Q: The target is a bacterial TfoX N-terminal domain-containing protein: MDPRVNSFIEFVRDQLRDLGNTTFRRMFGGYGIYAGETFFGILHAGRLYFKTNTASRVRYRDRGMEALRATAKQTLTNYYEVPADVLEDSEVLTEWARQSIAVAGIRDTRTAPARSRAKKK

The starting nanobody, numbered sequentially, is: EVQLVESGGGVVQPGGSLRLSCAASGSIDRIYDEFWYRQAAGIERELIATISRRGSTWYVDSVKGRFTISRDNSENTMYLQMNSLRAEDTGLYYCAAYINAGGHFGIYWGQGTLVTVSS

Here is the predicted structure of the unmutated complex.
């Protein structure tokens, strides 16, 4: 693991310590952030992005934040960059994270991913 | 075991008001953020209001100015006051909260209460 990526993961983990059950899973181009089985965040290229829907992203767009451009050709329109001042304030960051978890928890948790389950035998 | 129970749903005329309640019970160490969602037939469940532990609120634009989320910290109960109700507010209303229950952090859900706005 790149030491700079590990340092950013640990910074975000510490900032989100009051969520109580976050995990980081490697994914294409970065890391996915989970609260339990709820996928709500992405670390990509040294930036933090939270899951949004049309209504909840207004507060991100009002701060000038944009959707995650995962590649030159691919934009993840439901994930918006967390503003730097929010990222740097653990209490505010965790409040934003809980809203993101609330947005993600209905739409994405119907079926838990089987990839976290160990192979039988 | 943590349980959230909604009450106060019913049938009301356009322009009317309802107050929904959500009571939390069980082995709760701390309630952080509290939420109201609604779901109309054939539509995805929508987050419509939040209240943080310190009382900061957020509302989706379609209910802003008409709905007020609040809570009574002493009774682990939150409320949604719904005024100036419209036909499009008809749906199943769910409460939820981010809770630490004996070290088990996460969102806990109520079963929902039906609100029907019709003449």
């Amino acid at each position: 693991m790149d030491p700079r990526v590990n340092s950013f993961i640990e910074f975000v983990r510490d900032q989100l310590r009051d969520l109580g059950n976050t995990t980081f899973r490697r994914m294409f181009g970065g890391y996915g952030i989970y609260a339990g089985e709820t996928f709500f965040g992405i670390l990509h290229a040294g930036r933090l992005y939270f899951k949004t829907n049309t209504a909840s992203r207004v507060r991100y767009r009002d701060r000038g934040m944009e959707a995650l451009r995962a590649t030159a050709k691919q934009t993840l329109t439901n994930y918006y960059e967390v503003p730097a001042d929010v990222l740097e304030d653990s209490e505010v960051l965790t409040e934003w994270a809980r809203q993101s978890i609330a947005v993600a928890g209905i739409r994405d948790t119907r079926t838990a991913p089987a990839r976290s389950r160990a192979k039988k035998k | 075991e943590v349980q959230l129970v909604e009450s106060g749903g019913g049938v009301v005329q356009p322009g009317g008001s309802l107050r929904l309640s959500c009571a939390a019970s069980g082995s709760i160490d701390r309630i952080y953020d509290e939420f109201w969602y609604r779901q109309a037939a054939g539509i995805e469940r929508e987050l419509i209001a939040t209240i943080s532990r310190r009382g900061s609120t957020w509302y989706v634009d379609s209910v802003k100015g008409r709905f007020t989320i609040s809570r009574d910290n002493s009774e682990n109960t939150m409320y949604l006051q719904m005024n100036s109700l419209r036909a499009e507010d008809t749906g199943l209303y769910y409460c939820a909260a981010y809770i630490n229950a004996g070290g088990h952090f996460g969102i806990y859900w109520g079963q929902g209460t039906l609100v029907t706005v019709s003449s």

A: Every structure here, and every gain, loss or unchanged result, is computed rather than measured.

Q: With F105D, is binding tightened or loosened?

A: Greatly loosened, by prediction. In the binder's CDR3, Phe105 rests against the target's Leu19 and Gly20. Aspartate leaves no reliable binding pose, probably because a charge suits that nonpolar contact poorly.

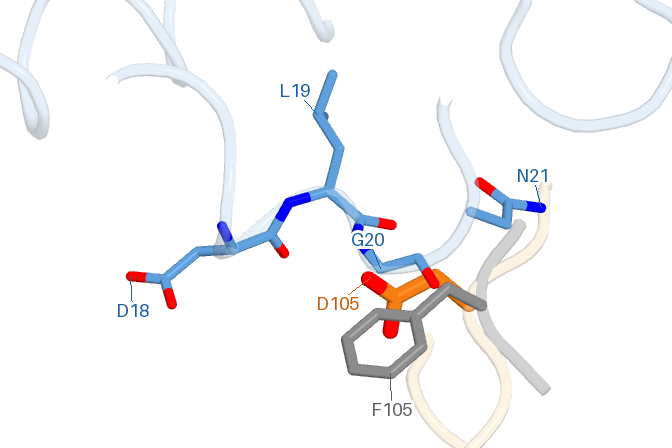
F105D overlaid on the earlier pose, with the old side chain gray, the new one orange, and target residues including Leu19 and Gly20 blue. In every panel, a dashed line is a polar contact in that particular model; the text counts only contacts that most of the models share.

Q: What does E34M do to affinity?

A: It raises predicted affinity, making this design the incumbent. Neither side chain at this CDR1 position steadily touches the target, so the benefit may be indirect. The binder shifts, its Arg54 and Trp109 losing their packing against target Glu91 and Ile106, respectively.

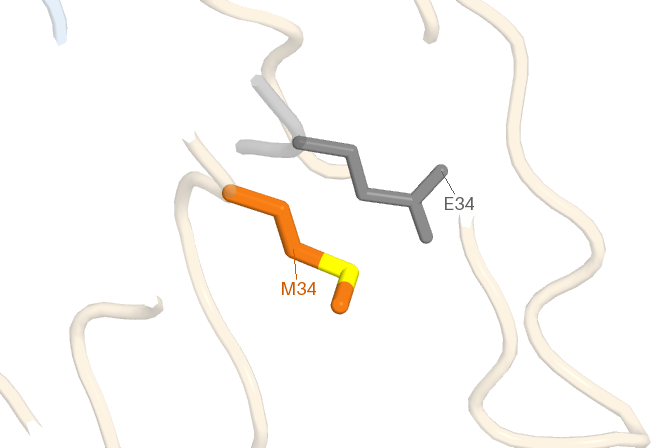
E34M, with no target residue near enough to draw.

Q: Can I add D33N without losing binding?

A: No, binding is expected to drop sharply. Asp33 in CDR1 forms a salt bridge with target Arg98. Neutral asparagine cannot, and the design has no dependable pose, though that alone does not establish the cause.

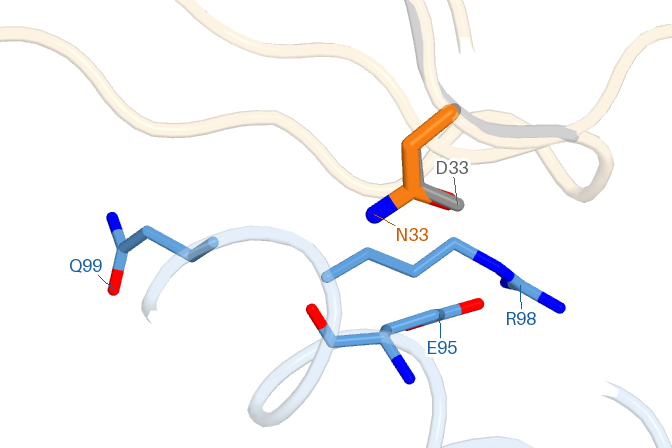
D33N overlaid on the earlier pose, near target Glu95 and Arg98.

Q: True or false: R54F boosts affinity.

A: False; predicted affinity falls steeply. The incumbent's Arg54, in CDR2, pairs with target Glu95. Phenylalanine gives no convincing pose, plausibly because it offers this acidic patch neither charge nor hydrogen bonds.

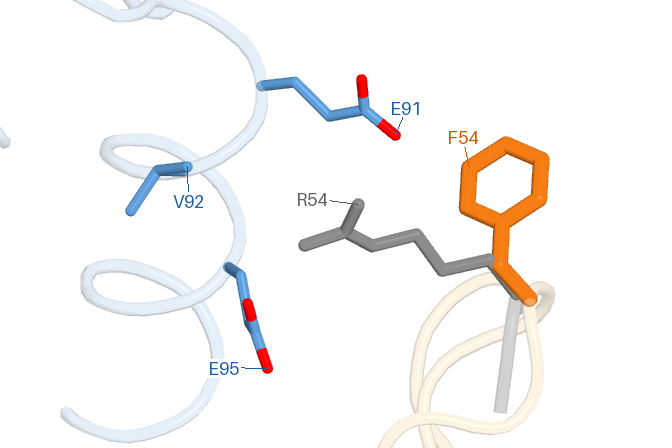
R54F beside target Glu91, Val92 and Glu95.

Q: Does R54S weaken or strengthen the grip?

A: It greatly weakens the modelled grip. Serine also gives up the bridge to target Glu95 and yields no trustworthy pose, suggesting that phenylalanine's bulk is not the whole problem.

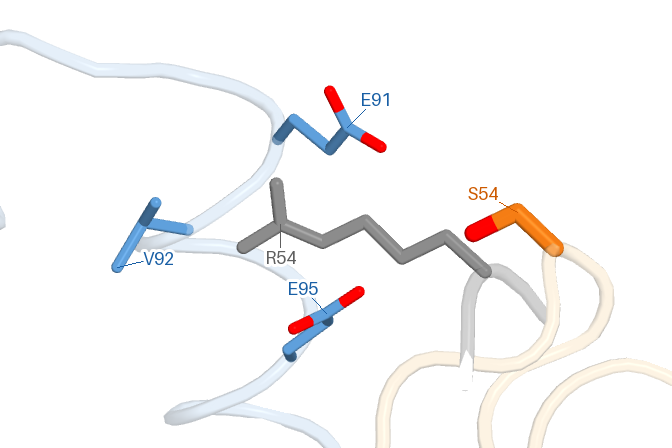
R54S beside target Glu91, Val92 and Glu95.

Q: Is binding tighter or looser with S56R?

A: Tighter in the prediction, so S56R joins E34M in the incumbent. Ser56 in CDR2 only grazes target Glu95, whereas arginine forms salt bridges with both Glu91 and Glu95. Binder Arg54 leaves Glu95 and settles against Glu91. A second long, positive side chain appears to suit these acids.

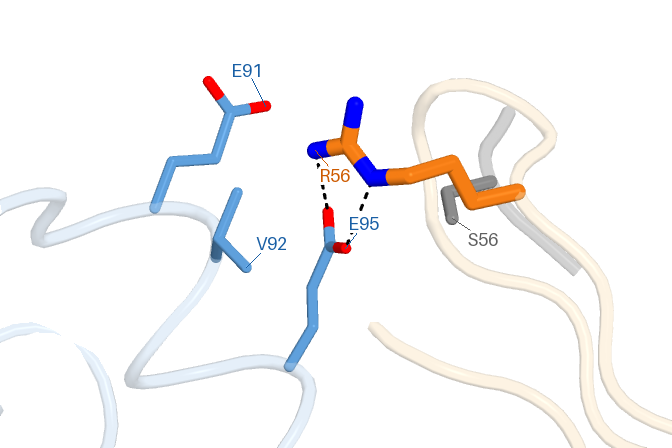
S56R beside target Glu91 and Glu95.

Q: How does D33S affect affinity?

A: Computed affinity stays about level, and the incumbent stands. The binder shifts, and serine still touches target Arg98 without the salt bridge. That bridge therefore seems dispensable, leaving asparagine's failure, seen before S56R, unexplained.

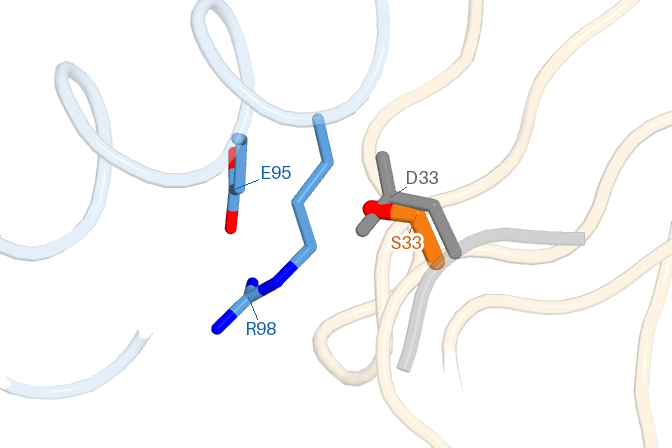
D33S near target Glu95 and Arg98.

Q: Can I make Y98L and keep binding?

A: No, a large loss is predicted. Tyr98 in CDR3 lies against target Leu19, Arg98 and Ile101 and hydrogen-bonds to the Leu19 backbone. Leucine lacks both ring and hydroxyl, and no reliable pose emerges.

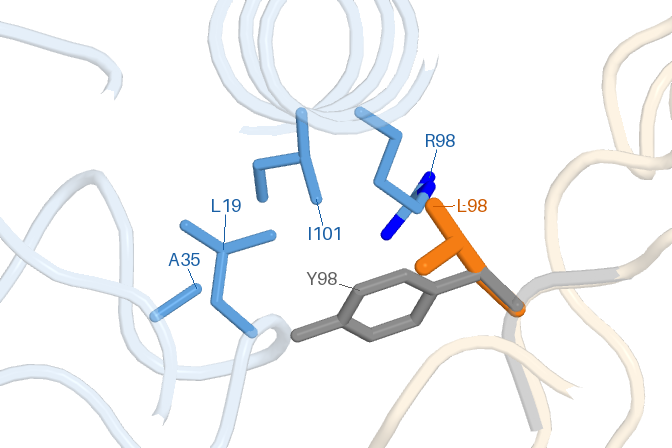
Y98L overlaid on the earlier pose, among target Leu19, Arg98 and Ile101.

Q: True or false: D33E improves affinity.

A: False; predicted affinity barely changes, and the incumbent keeps Asp33. In a shifted pose, glutamate retains the bridge to target Arg98 and reaches target Glu95, where repulsion may offset the added contact.

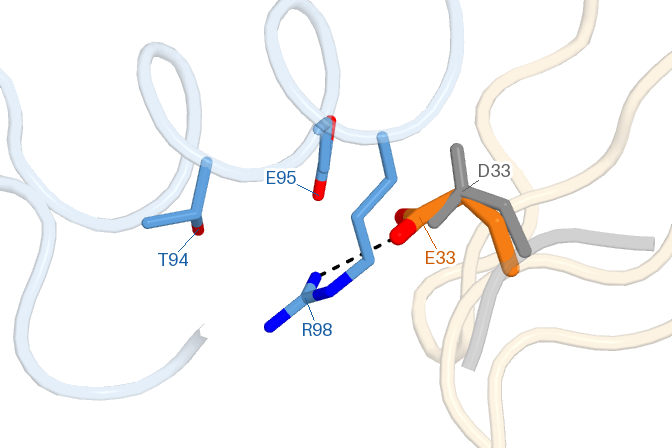
D33E near target Glu95 and Arg98.

Q: Does G106Y strengthen or weaken the hold?

A: It weakens the predicted hold severely. Gly106 in CDR3 has no steady target contact, yet tyrosine leaves the binder's placement uncertain. Contacts do not explain this; the loop may need glycine's smallness or flexibility.

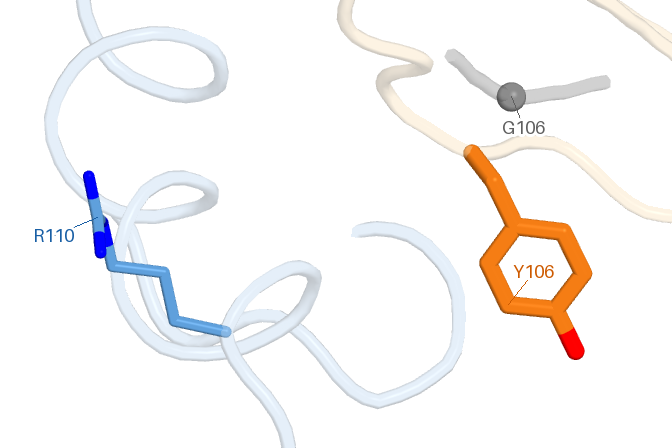
G106Y near target Arg110.

Q: Does Y98F tighten binding or loosen it?

A: It loosens modelled binding drastically, with no dependable pose. Phenylalanine keeps the ring and removes only the hydroxyl, which points to the hydrogen bond with target Leu19's backbone as important. Leucine's failure fits that reading.

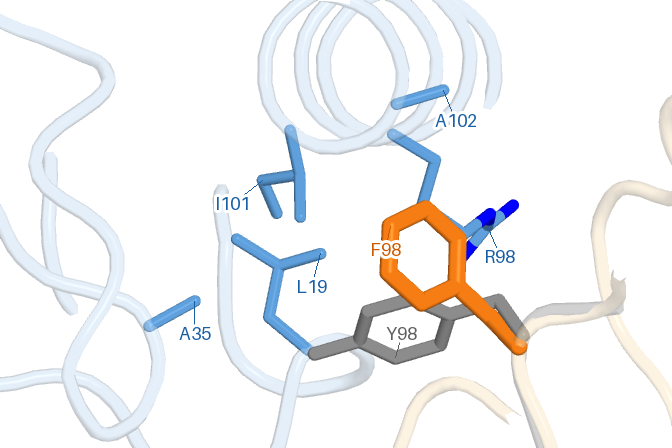
Y98F overlaid on the earlier pose, among target Leu19, Arg98 and Ile101.

Q: What happens to affinity with S52D?

A: Predicted affinity plunges. Ser52 in CDR2 hydrogen-bonds to target Glu95. Aspartate replaces that donor with a negative charge, and repulsion probably explains why no convincing pose remains.

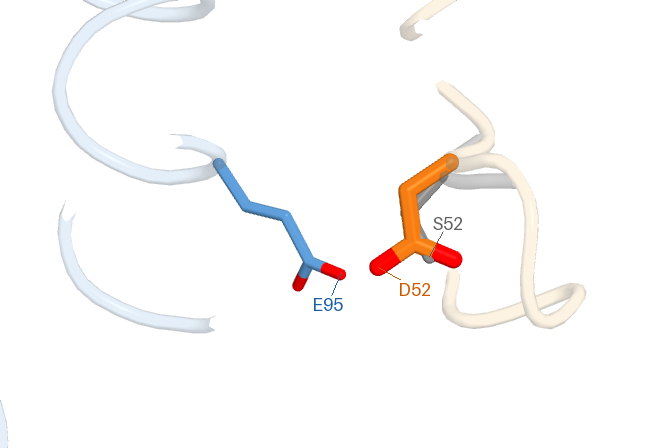
S52D overlaid on the earlier pose, beside target Glu95.

Q: Can I use G106K without sacrificing binding?

A: No, expected binding is far weaker. Lysine, like glycine, makes no lasting target contact, and the pose shifts. Two different large side chains failing here suggests a constraint on loop shape.

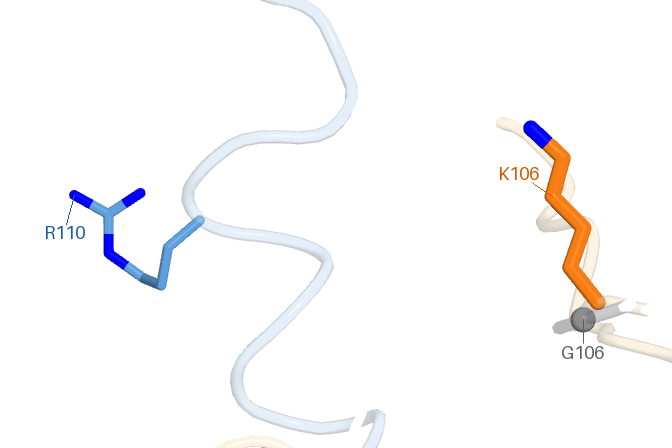
G106K near target Arg110.

Q: True or false: I107F increases affinity.

A: False; computed affinity drops heavily. Like Ile107 in CDR3, phenylalanine sits against target Ile101 and Ala102, but binder Tyr98 loses its contact with Ile101. The larger ring may crowd that tyrosine.

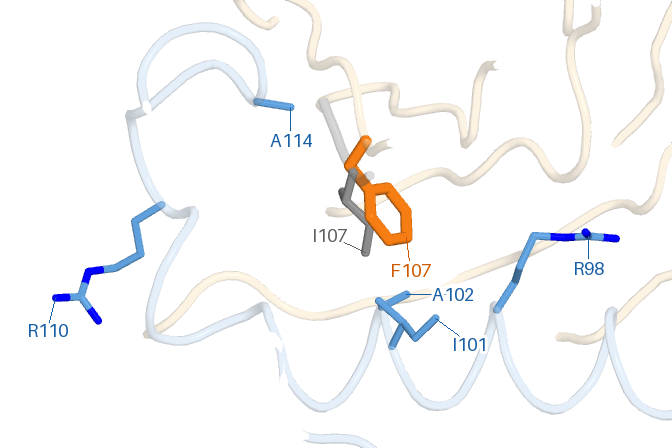
I107F near target Arg98, Ile101 and Ala102.

Q: Is the grip weaker or stronger with F105N?

A: Much weaker, as modelled. The binder shifts, and asparagine hydrogen-bonds to target Leu19's backbone but loses the ring's packing against Leu19 and Gly20. As with aspartate, a small polar group seems a poor replacement for a broad nonpolar face.

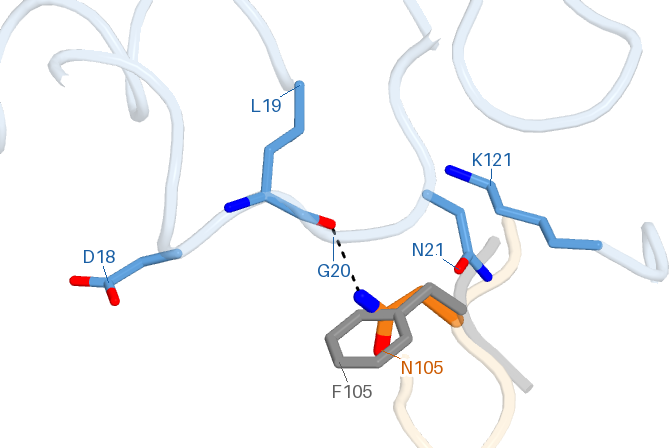
F105N beside target Leu19 and Gly20.

Q: With I107S, does binding tighten or loosen?

A: It is predicted to loosen greatly, with no trustworthy pose. Small, polar serine presumably cannot replace isoleucine's hydrophobic contact with target Ile101 and Ala102.

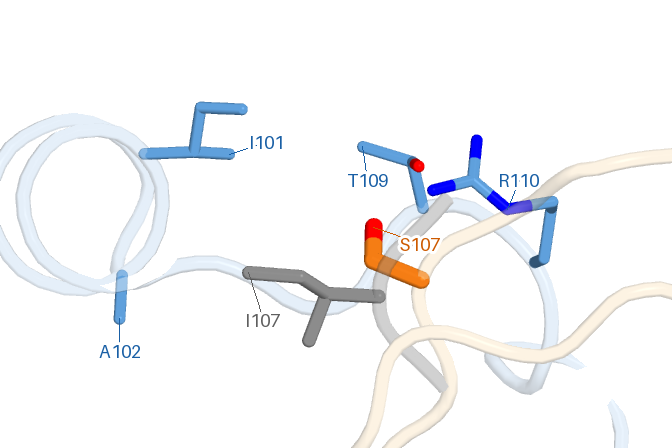
I107S overlaid on the earlier pose, near target Ile101 and Ala102.

Q: What does R56N do to affinity?

A: It sharply reduces predicted affinity. Arginine's salt bridges to target Glu91 and Glu95 give way to a hydrogen bond with Glu95. Polarity alone apparently cannot match arginine's charge and reach.

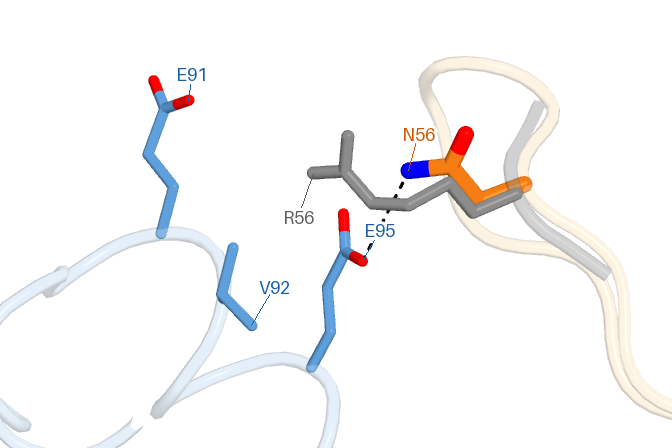
R56N beside target Glu91 and Glu95.

Q: Can I introduce R54Y without losing binding?

A: No, predicted binding drops, though less drastically than with the other substitutions here. Tyrosine still lies against target Glu91 but trades the salt bridge for a hydrogen bond, perhaps a partial replacement. On the binder, Arg56 also loses its bridge to target Glu91, Phe35 leaves target Arg98, and Asp33 approaches the like charge of target Glu95.

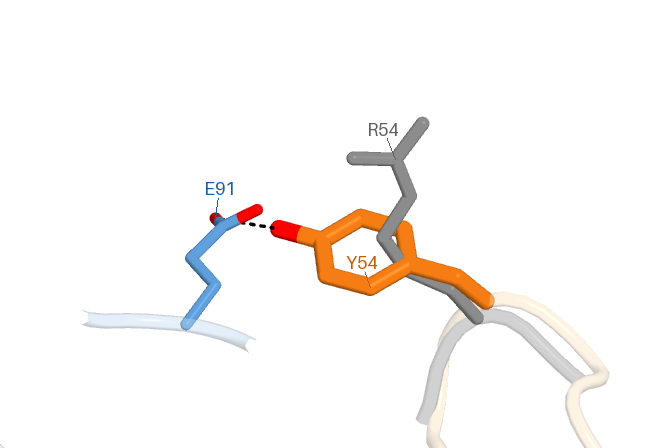
R54Y beside target Glu91.

Q: True or false: I107L raises affinity.

A: True, predicted affinity rises, and this design becomes the incumbent. Leucine only brushes target Ile101, Ala102 and Gly105, where isoleucine sits firmly against the first two. However, the pose shifts and the binder's framework gains contacts: Glu44 forms a salt bridge with target Arg107, Leu47 meets target Ala102, and Trp109 meets target Gly105. The benefit may come from this repositioning.

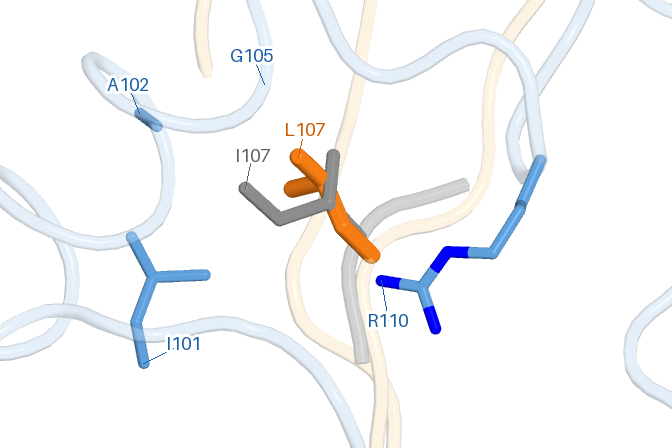
I107L near target Ile101, Ala102 and Gly105.

Q: Which design is best overall?

A: The one carrying E34M/S56R/I107L, predicted to bind far better than the start: EVQLVESGGGVVQPGGSLRLSCAASGSIDRIYDMFWYRQAAGIERELIATISRRGRTWYVDSVKGRFTISRDNSENTMYLQMNSLRAEDTGLYYCAAYINAGGHFGLYWGQGTLVTVSS

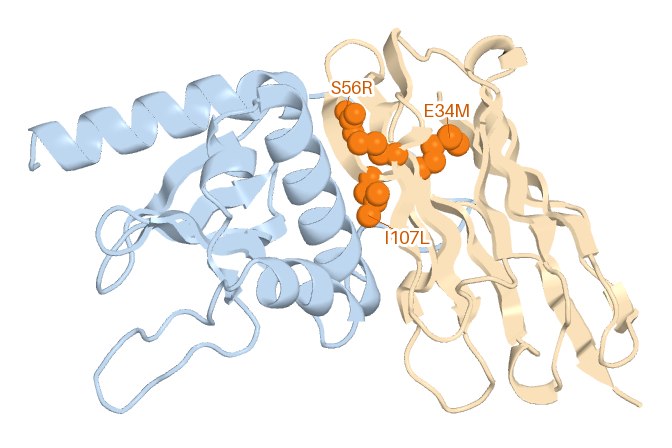
The final complex, with the target pale blue, the binder pale orange and the E34M/S56R/I107L side chains as orange spheres.

Q: What does this target want from a binder?

A: The predictions favor positive charge and hydrogen-bond donors facing target Glu91 and Glu95, supplied by binder Arg54, Arg56 and Ser52. Around target Leu19, Gly20, Ile101 and Ala102, they favor a largely hydrophobic CDR3: Tyr98 with its hydroxyl, aromatic Phe105, and a medium aliphatic residue at 107, preferably leucine. Binder Met34 and Gly106 are preferred despite lacking steady contacts.

Binder position 33, facing target Arg98, accepts aspartate, glutamate or serine. The binder's Tyr32, Phe35, Tyr37, Glu44, Arg45 and Trp58 also line the modelled interface, though no substitution tests them.

On the binder, the predictions argue against an acid at 52, removing either of those CDR2 arginines, asparagine at 33, losing the hydroxyl at 98, small polar residues at 105 or 107, large ones at 106, and phenylalanine at 107.